# Residue replacements in a nanobody facing an acidic, tyrosine-lined site on a DUF2283 protein

## The site and the starting interface

The target is a DUF2283 domain-containing protein from Polycladomyces, and the sequence used may be only one domain of it. The site poses a mixed chemical problem. Acidic side chains, which call for positive charge or neutral polar partners, lie close to tyrosines, a methionine and glycine-rich stretches, which offer flat or greasy surface and exposed backbone. A binder must satisfy both kinds of surface at once.

Target sequence: MKAQVTYDDYAGMGYIYFTPPTPGCVVKTVELEVNSDLMLDFDRNGRLVGIELGGKTSDRLKEWAGRNHIFEKHFHHDKGYFFRFMMTDLPHTLQYAVVEHVVFHFKDDRYNDFIGIDLYDIDQYSESFLVGN

The binder is a nanobody, a single antibody domain that makes contact largely through three variable loops, CDR1 to CDR3.

Starting nanobody sequence: QVQLVESGGGLVQAEGSLRLSCLVSGDVSGLGSIGWYRQAPGKQREFVARILFDVMISYADSVRGRFTISKDNSKKTLYLQMGSLQPEDTAVYYCRLMFRGDYWGQGTQVTVSS

The two are predicted to dock like this:
């Protein structure tokens, strides 16, 4: 079984799956506008199915390699339920990048220190895959 | 430092074939995430094909079945075998590598005439 988080120490690159990996499912990849070391993988239906992290952007992900069920389910009274993965505590000086119904969290004001992600379109994702319950 | 140099572009008739090469130079062993993108005049750069962690190959739907991505680690070279070429495949083709950072080549022109 492939882990949800993969990290290649030699390449300095990691990957997070948001859906079980399926050969041929990724039909489009794009850079995150604020950080080109973060690539967004989409399936044919426009669902974000994974992200690729390189360079310094991937530094925190190394300790998560091989893990599954890394998300938690949360509720925002304005936006409803969402799935959240955070690699560190939220600092009070947090930066965000938003793509569709996905929020990318950074600790620094230059969008280099990626620390987590929120998935708000929860009906497109499997809770058992992301959370494990 | 890592450098990517594309070659193999050119002018070809419709239904023809070309093979693009991307030579990777620098201190690399293994090729984290490496692939091909293209940009036609007046359009945004679009994904063509990718090899992730040596095992997961992905193709854009527009090229699936006609293009084959492969690599030769001993030559540090990524290939794109393009068959059944059509005029809409005309573009500058770029090699891209994610390995300790994001690297792009300078591109090679492919022109498909009818």
């Amino acid at each position: 079984m492939k882990a949800q988080v993969t990290y290649d120490d030699y390449a300095g690159m990691g990957y997070i799956y948001f859906t079980p990996p399926t050969p041929g499912c990724v039909v489009k990849t794009v850079e995150l506008e604020v950080n080109s070391d973060l690539m967004l993988d989409f399936d044919r239906n426009g669902r974000l199915v994974g992200i690729e992290l390189g360079g310094k952007t991937s530094d925190r992900l190394k300790e998560w390699a091989g893990r599954n069920h890394i998300f938690e389910k949360h509720f925002h009274h304005d936006k409803g339920y969402f799935f959240r993965f955070m690699m560190t505590d939220l600092p009070h000086t947090l930066q965000y990048a938003v793509v569709e119904h996905v929020v990318f969290h950074f600790k620094d004001d230059r969008y280099n220190d990626f620390i987590g992600i929120d998935l708000y379109d929860i009906d497109q994702y499997s809770e058992s895959f992301l959370v494990g319950n | 430092q890592v450098q990517l140099v594309e070659s193999g572009g050119g002018l070809v008739q419709a239904e023809g074939s070309l093979r693009l090469s991307c030579l990777v130079s620098g201190d690399v062993s293994g090729l984290g995430s490496i692939g091909w993108y293209r940009q036609a005049p007046g359009k945004q750069r679009e994904f063509v094909a990718r090899i992730l962690f040596d095992v997961m190959i992905s193709y854009a739907d527009s090229v699936r079945g006609r293009f084959t991505i492969s690599k030769d680690n001993s030559k540090k070279t990524l290939y794109l075998q393009m068959g059944s070429l059509q005029p809409e495949d005309t573009a500058v083709y770029y090699c891209r590598l994610m390995f300790r950072g994001d690297y792009w080549g300078q591109g090679t022109q492919v022109t498909v005439s009818s």

Residues are numbered sequentially along each chain as shown, not by an antibody scheme. Structures and binding outcomes alike are computed estimates, plausible but never tested by measurement.

In the starting model, binder R50 (CDR2) formed salt bridges with target D41 and E52, and binder R96 (CDR3) formed another with E52. Binder F53 (CDR2) packed among target T6, D8, M13 and Y15. From CDR3, binder M98 lay against M13, D37, E52 and G54, while F99 covered Y10 and A11. Framework residue F47 packed along the target strand V27, K28 and T29. Each variant below is compared with the template, meaning the best design up to that point.

## R100Q

The first variant replaced R100, in CDR3. The arginine side chain hydrogen-bonded to the backbone of target Y10, and the residue's own backbone paired with that of target A11.

The variant was computed to be neither favorable nor unfavorable, and the template stayed as it was. Q100 kept both hydrogen bonds; elsewhere, binder F53 lost its packing on target T6. Glutamine is uncharged but still long and polar, which probably explains why it could stand in for arginine here.

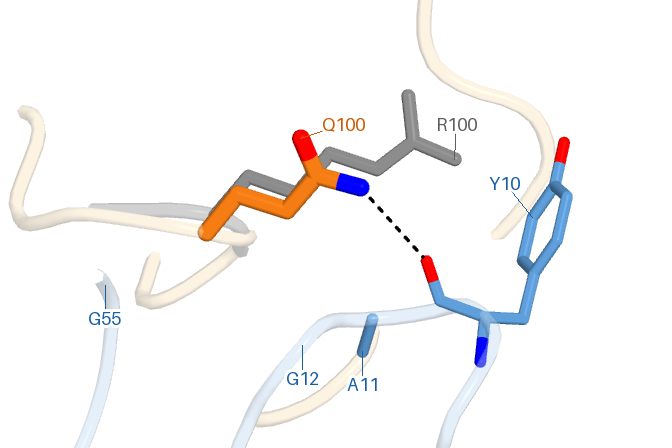
Close-up of R100Q, with the old side chain in gray, the new one in orange and target residues Y10, A11, G12 and G55 in blue. Each close-up shows one of several predicted models, with close polar atoms joined by dashes; the text counts only contacts that most of the models share.

## S29G

S29 sits in CDR1, where its small side chain packed on target Y10. The replacement, glycine, has no side chain to offer that ring.

This variant is predicted to bind better, and G29 was carried into the template. Yet the model shows only losses: G29 had no steady contact with the target, and the hydrogen bond from binder W104 to target E31 disappeared. The contacts therefore do not explain the gain. They do suggest that the serine's touch on Y10 was dispensable.

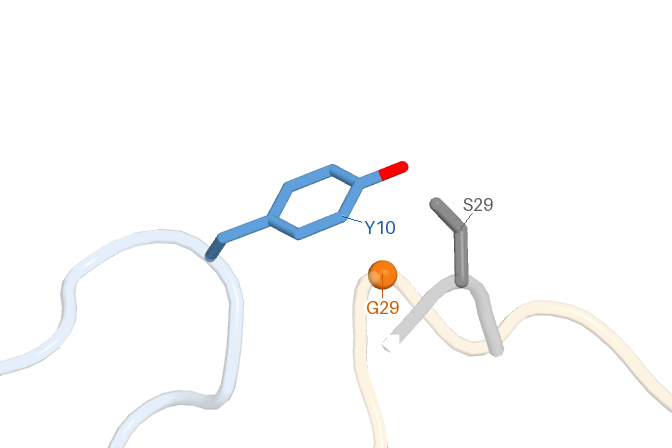
Close-up of S29G, with target residue Y10 drawn.

## R100T

Position 100 was varied again, now in the template carrying G29. There R100 was held by a backbone-to-backbone hydrogen bond with target A11. Threonine is polar, like glutamine, but much shorter.

By the model, this variant is far less likely to bind. The prediction did not settle on a trustworthy placement of the nanobody, so no new contacts can be read from it. A plausible reason is lost reach, since threonine cannot extend as far as arginine or glutamine. The template kept R100.

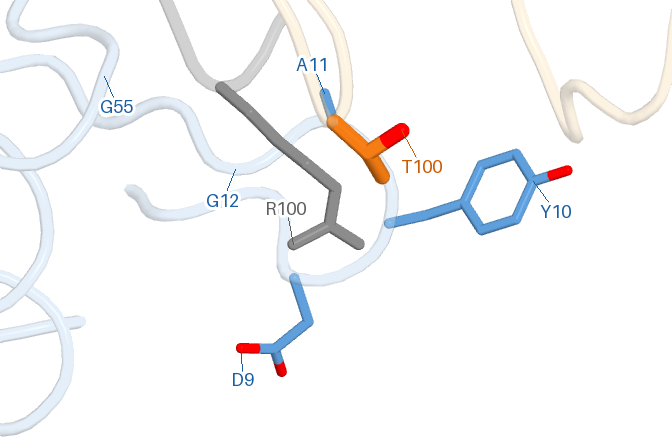
Close-up of R100T, with target residues D9, Y10, A11, G12 and G55 drawn.

## R100V

The next variant put valine at the same CDR3 position, in the same template and with the same backbone pairing to target A11 at stake. Valine is close to threonine in size and shape but has no polar group.

Predicted affinity decreased greatly, and R100 was retained. Once more the binding pose was too uncertain to support a list of contacts. Valine is both short and nonpolar, so the likely inference is that it can replace neither the reach nor the polarity of arginine.

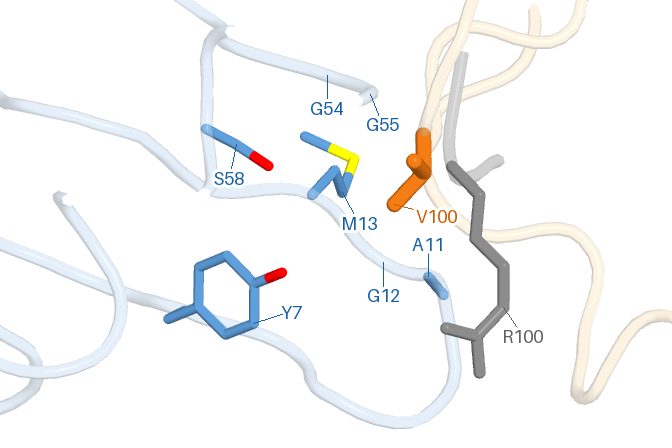
Close-up of R100V, with the variant laid onto the earlier design's pose and target residues Y7, A11, G12, M13, G54, G55 and S58 drawn.

## R50Y

R50 lies in CDR2, where its positive charge bridged two acidic target residues, D41 and E52. Tyrosine would bring an aromatic ring and a hydroxyl group, but no charge.

The variant underperformed in silico by a large margin, and the template was unchanged. No dependable arrangement of the two proteins emerged, so the fate of the individual contacts is unknown. The simplest inference is that removing the positive charge left D41 and E52 without their partner.

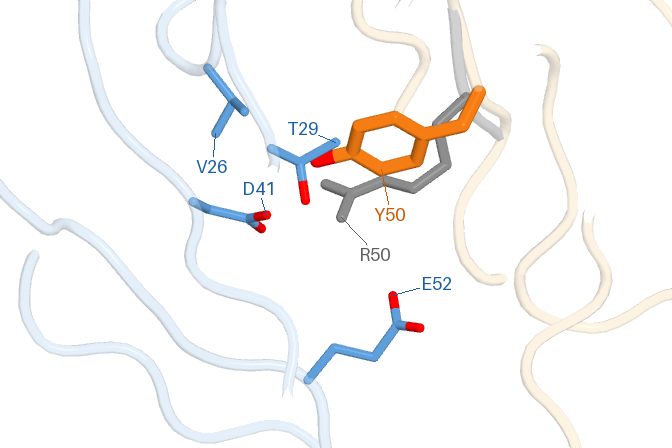
Close-up of R50Y, with the variant laid onto the earlier design's pose and target residues V26, T29, D41 and E52 drawn.

## M98Y

M98, in CDR3, packed on target M13, D37, E52 and G54. Methionine is flexible and greasy; tyrosine is broader and flatter, and can also form hydrogen bonds.

This replacement is predicted to bind better, and Y98 joined the template. Its side chain hydrogen-bonded to the backbone of target G12 and G55 while still packing on M13 and G54, although the packing on D37 and E52 was gone. Nearby, binder R100 gained packing on target A11, and binder D102 no longer sat close to the like-charged D37. The likely benefit of tyrosine is that it combines an aromatic surface with a polar group that can engage exposed backbone.

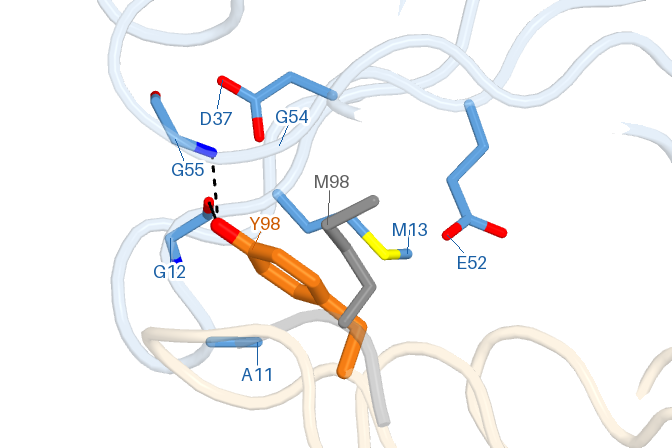
Close-up of M98Y, with target residues A11, G12, M13, D37, E52, G54 and G55 drawn.

## D102Q

D102, near the end of CDR3, was an acidic residue close to target E31, which is also acidic. Glutamine is slightly longer and carries no charge.

The variant is computed to be favorable relative to the template, and Q102 was kept. It hydrogen-bonded to target E31, where the aspartate had only faced a like charge. Binder M56 also gained packing on target Y15. Exchanging a probable repulsion for a neutral, polar contact is a reasonable explanation for the gain.

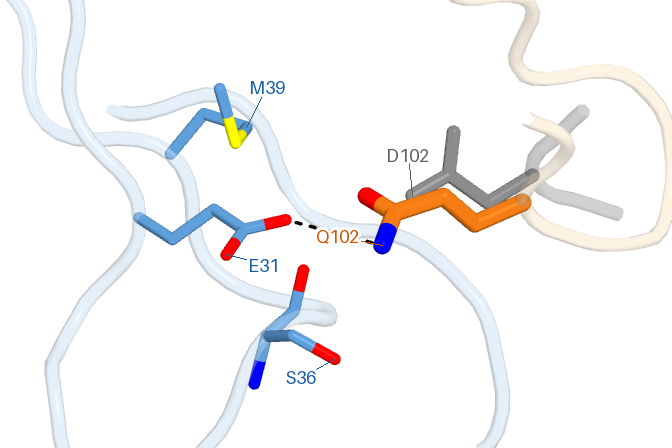
Close-up of D102Q, with target residues E31, S36 and M39 drawn.

## R96L

R96, in CDR3, did two jobs: it packed on target M39 and formed a salt bridge with target E52. Leucine could in principle preserve some of the greasy contact, but not the charge.

By the model, this variant is much less likely to bind, so R96 remained. The predicted placement was too unsure for any replacement contacts to be described. The loss of the positive charge opposite E52 is the probable cause.

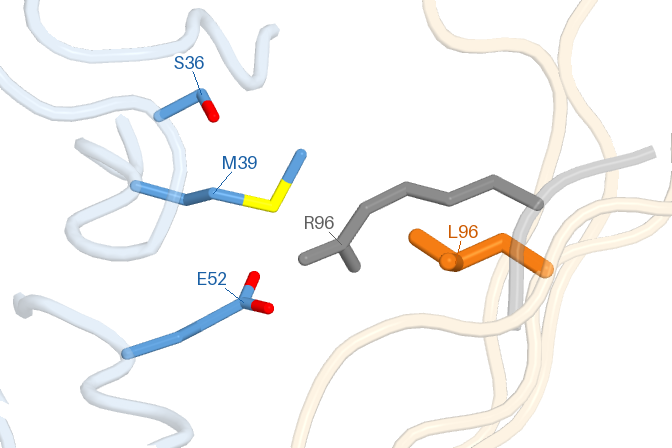
Close-up of R96L, with target residues S36, M39 and E52 drawn.

## F99Y

F99, also in CDR3, packed on target Y10 and A11. Tyrosine keeps the ring and adds a hydroxyl group.

Predicted affinity was essentially unchanged, and the template kept F99. Y99 packed on the same two target residues. The shared aromatic ring probably accounts for the similar result, while the added hydroxyl made no recorded hydrogen bond with the target.

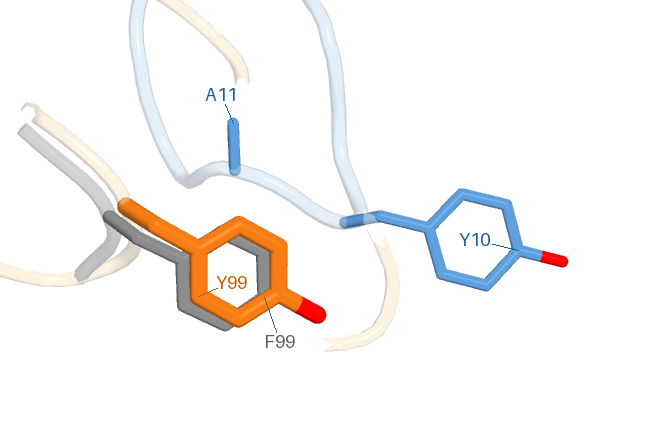
Close-up of F99Y, with target residues Y10 and A11 drawn.

## G30N

G30, in CDR1, made only marginal contact with target Y10. Asparagine would add a polar side chain at this edge of the interface.

The variant performed on a par with the template, which was left alone. N30 had the same slight contact with Y10 as the glycine before it. The added side chain apparently found nothing to engage, which fits the neutral result.

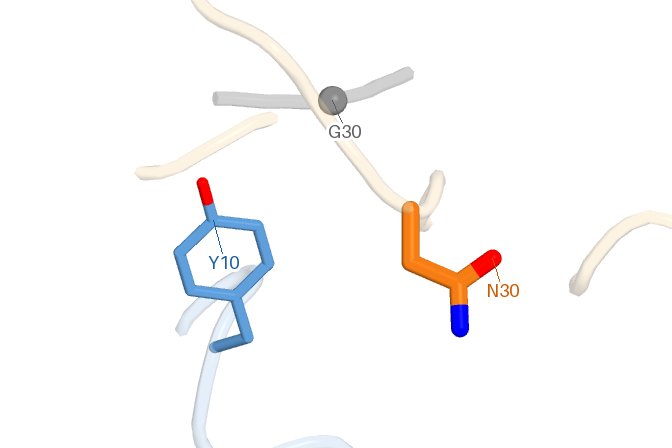
Close-up of G30N, with target residue Y10 drawn.

## R50Y in the template with Y98 and Q102

The CDR2 replacement R50Y was tried again, now alongside Y98 and Q102. R50 still bridged target D41 and E52.

Again the variant is predicted to bind far worse, and R50 stayed. This time contacts could be read. Y50 hydrogen-bonded to and packed on target D41, but its contact with E52 was absent. Binder I57 gained a backbone-to-backbone hydrogen bond with target G24, while binder M56 lost its packing on target Y15. A neutral hydrogen bond to one acid seems a poor substitute for a positive charge shared between two.

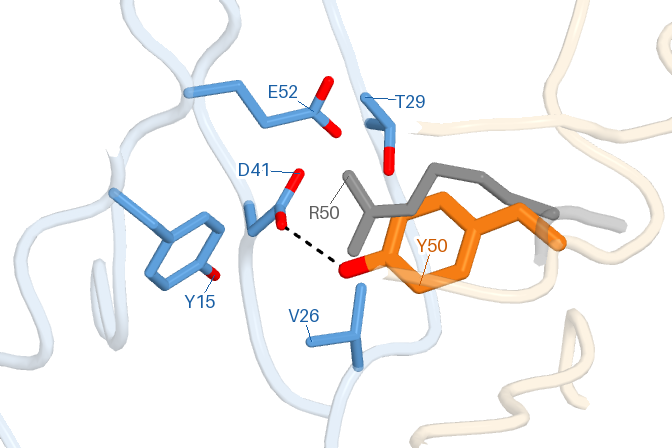
Close-up of R50Y in the later template, with target residues Y15, V26, T29, D41 and E52 drawn.

## M56L

M56, in CDR2, packed on target Y15. Leucine is also greasy, but shorter and branched.

The outcome was level with the template, so M56 was retained. L56 packed on target Y17 instead of Y15. One tyrosine contact took the place of another, which may be why the prediction hardly moved.

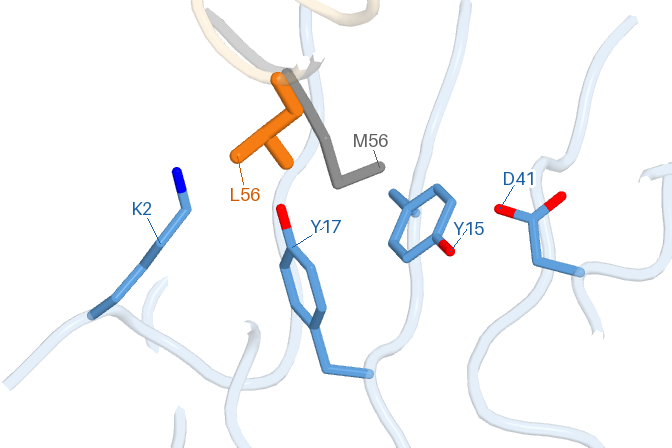
Close-up of M56L, with target residues K2, Y15, Y17 and D41 drawn.

## F53L

F53, in CDR2, packed on target D8 and M13 in the current template. Leucine keeps the greasy character but gives up the aromatic ring.

In silico, the variant neither outperformed nor underperformed the template, and F53 was kept. L53 still packed on D8 and M13, although binder R100 lost its packing on target Y10. Leucine's own greasy bulk appears sufficient to hold these contacts.

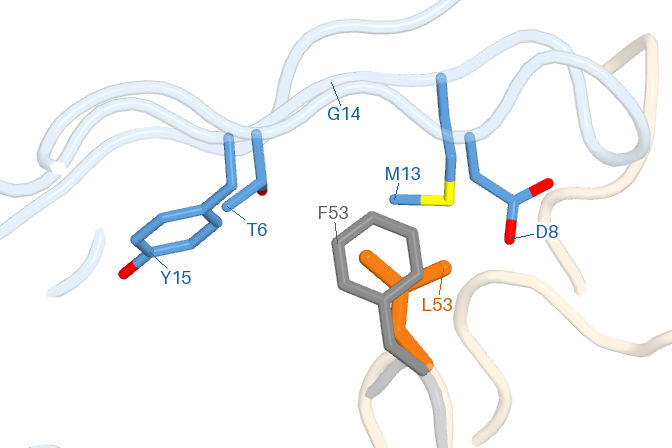
Close-up of F53L, with target residues T6, D8, M13, G14 and Y15 drawn.

## F53M

Methionine was then placed at the same CDR2 position, against the same contacts with target D8 and M13. It is longer and more flexible than leucine, and likewise has no ring.

Predicted affinity again stayed about where it was, with no change to the template. M53 packed on M13 but not on D8, while neighboring binder L52 gained packing on target E52. As with leucine, a greasy side chain seems to serve here without being aromatic.

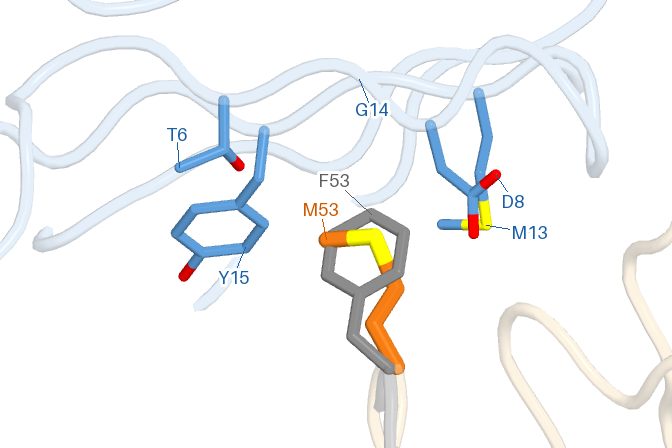
Close-up of F53M, with target residues T6, D8, M13, G14 and Y15 drawn.

## V55G

V55, in CDR2, made only a marginal contact with target K2. Glycine would remove the side chain and leave the loop more flexible.

This variant is predicted to bind better, and G55 entered the template. The glycine itself had no steady contact with the target. Around it, binder L52 gained packing on target E52, and binder F53 gained packing on T6 and Y7. In exchange, binder M56 lost Y15 and binder Q102 lost its hydrogen bond to E31. Glycine may have let the loop settle differently, but this is a tentative reading of a mixed set of changes.

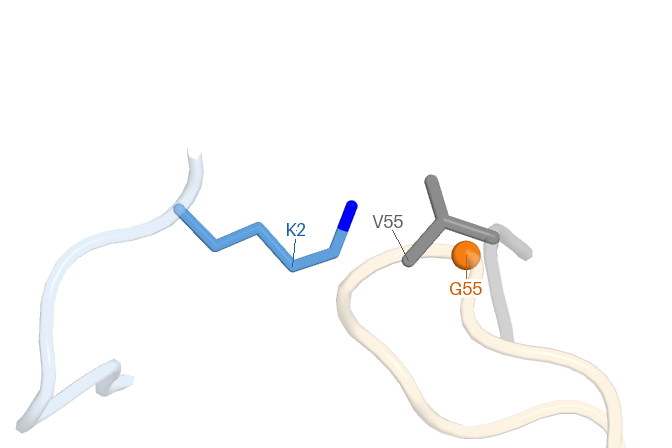
Close-up of V55G, with target residue K2 drawn.

## Y59F

Y59, at the end of CDR2, lay at the margin of target V26 and V27. Phenylalanine differs from it only by lacking the hydroxyl group.

The two were ranked about equally, and Y59 was kept. F59 had the same marginal contacts with V26 and V27. The hydroxyl was probably not contributing to binding, in line with the absence of any recorded hydrogen bond from it to the target.

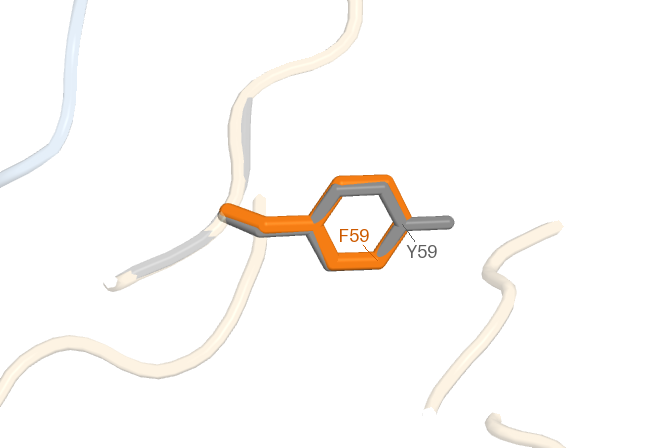
Close-up of Y59F, where no target residue is close enough to be drawn.

## The final design

The best design overall was the template carrying S29G, M98Y, D102Q and V55G. It is predicted to bind far better than the starting nanobody, and its modelled interface is confident.

Final nanobody sequence: QVQLVESGGGLVQAEGSLRLSCLVSGDVGGLGSIGWYRQAPGKQREFVARILFDGMISYADSVRGRFTISKDNSKKTLYLQMGSLQPEDTAVYYCRLYFRGQYWGQGTQVTVSS

Binder R50 still bridged target D41 and E52, and R96 still bridged E52. Y98 packed on M13 and G54 and hydrogen-bonded to the backbone of G55. F53 packed across T6, Y7, D8, M13, G14 and Y15. In CDR2, binder D54 contacted target K2 and Y17, while M56 packed on K2, P21, T22 and P23.

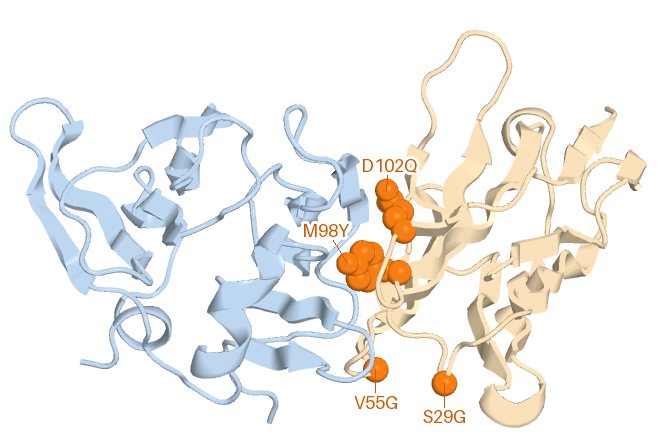
The whole final complex, with the target in pale blue, the binder in pale orange, and the side chains that differ from the start shown as orange spheres.

## What this target wants from a binder

The predictions favor positive charge at binder positions 50 and 96, facing target D41 and E52. Tyrosine at 50 did far worse in two templates, as did leucine at 96, so neutral residues are best avoided there. Lysine was not tried at either position.

Position 100 favors a long, polar side chain beside target Y10 and A11. Arginine and glutamine ranked alike, although glutamine was tried only in the starting template; the short threonine and valine did far worse. At 98, the predictions favor tyrosine over methionine, probably because it can pack on M13 and G54 while reaching nearby glycine backbone. At 102, neutral glutamine was preferred to aspartate, which argues against negative charge near target E31. The hydrogen bond to E31 is not essential, however, since it was absent from the final model.

Other positions are more tolerant. Position 53 accepts phenylalanine, leucine or methionine, position 56 accepts methionine or leucine, and position 99 accepts phenylalanine or tyrosine. These suggest a need for greasy or aromatic surface rather than one exact residue. Changes at the margins, at 30 and 59, made little difference. Glycine was favored at 29 and 55, but the contacts do not fully explain why, so this is better treated as a local finding than as a general rule for loops.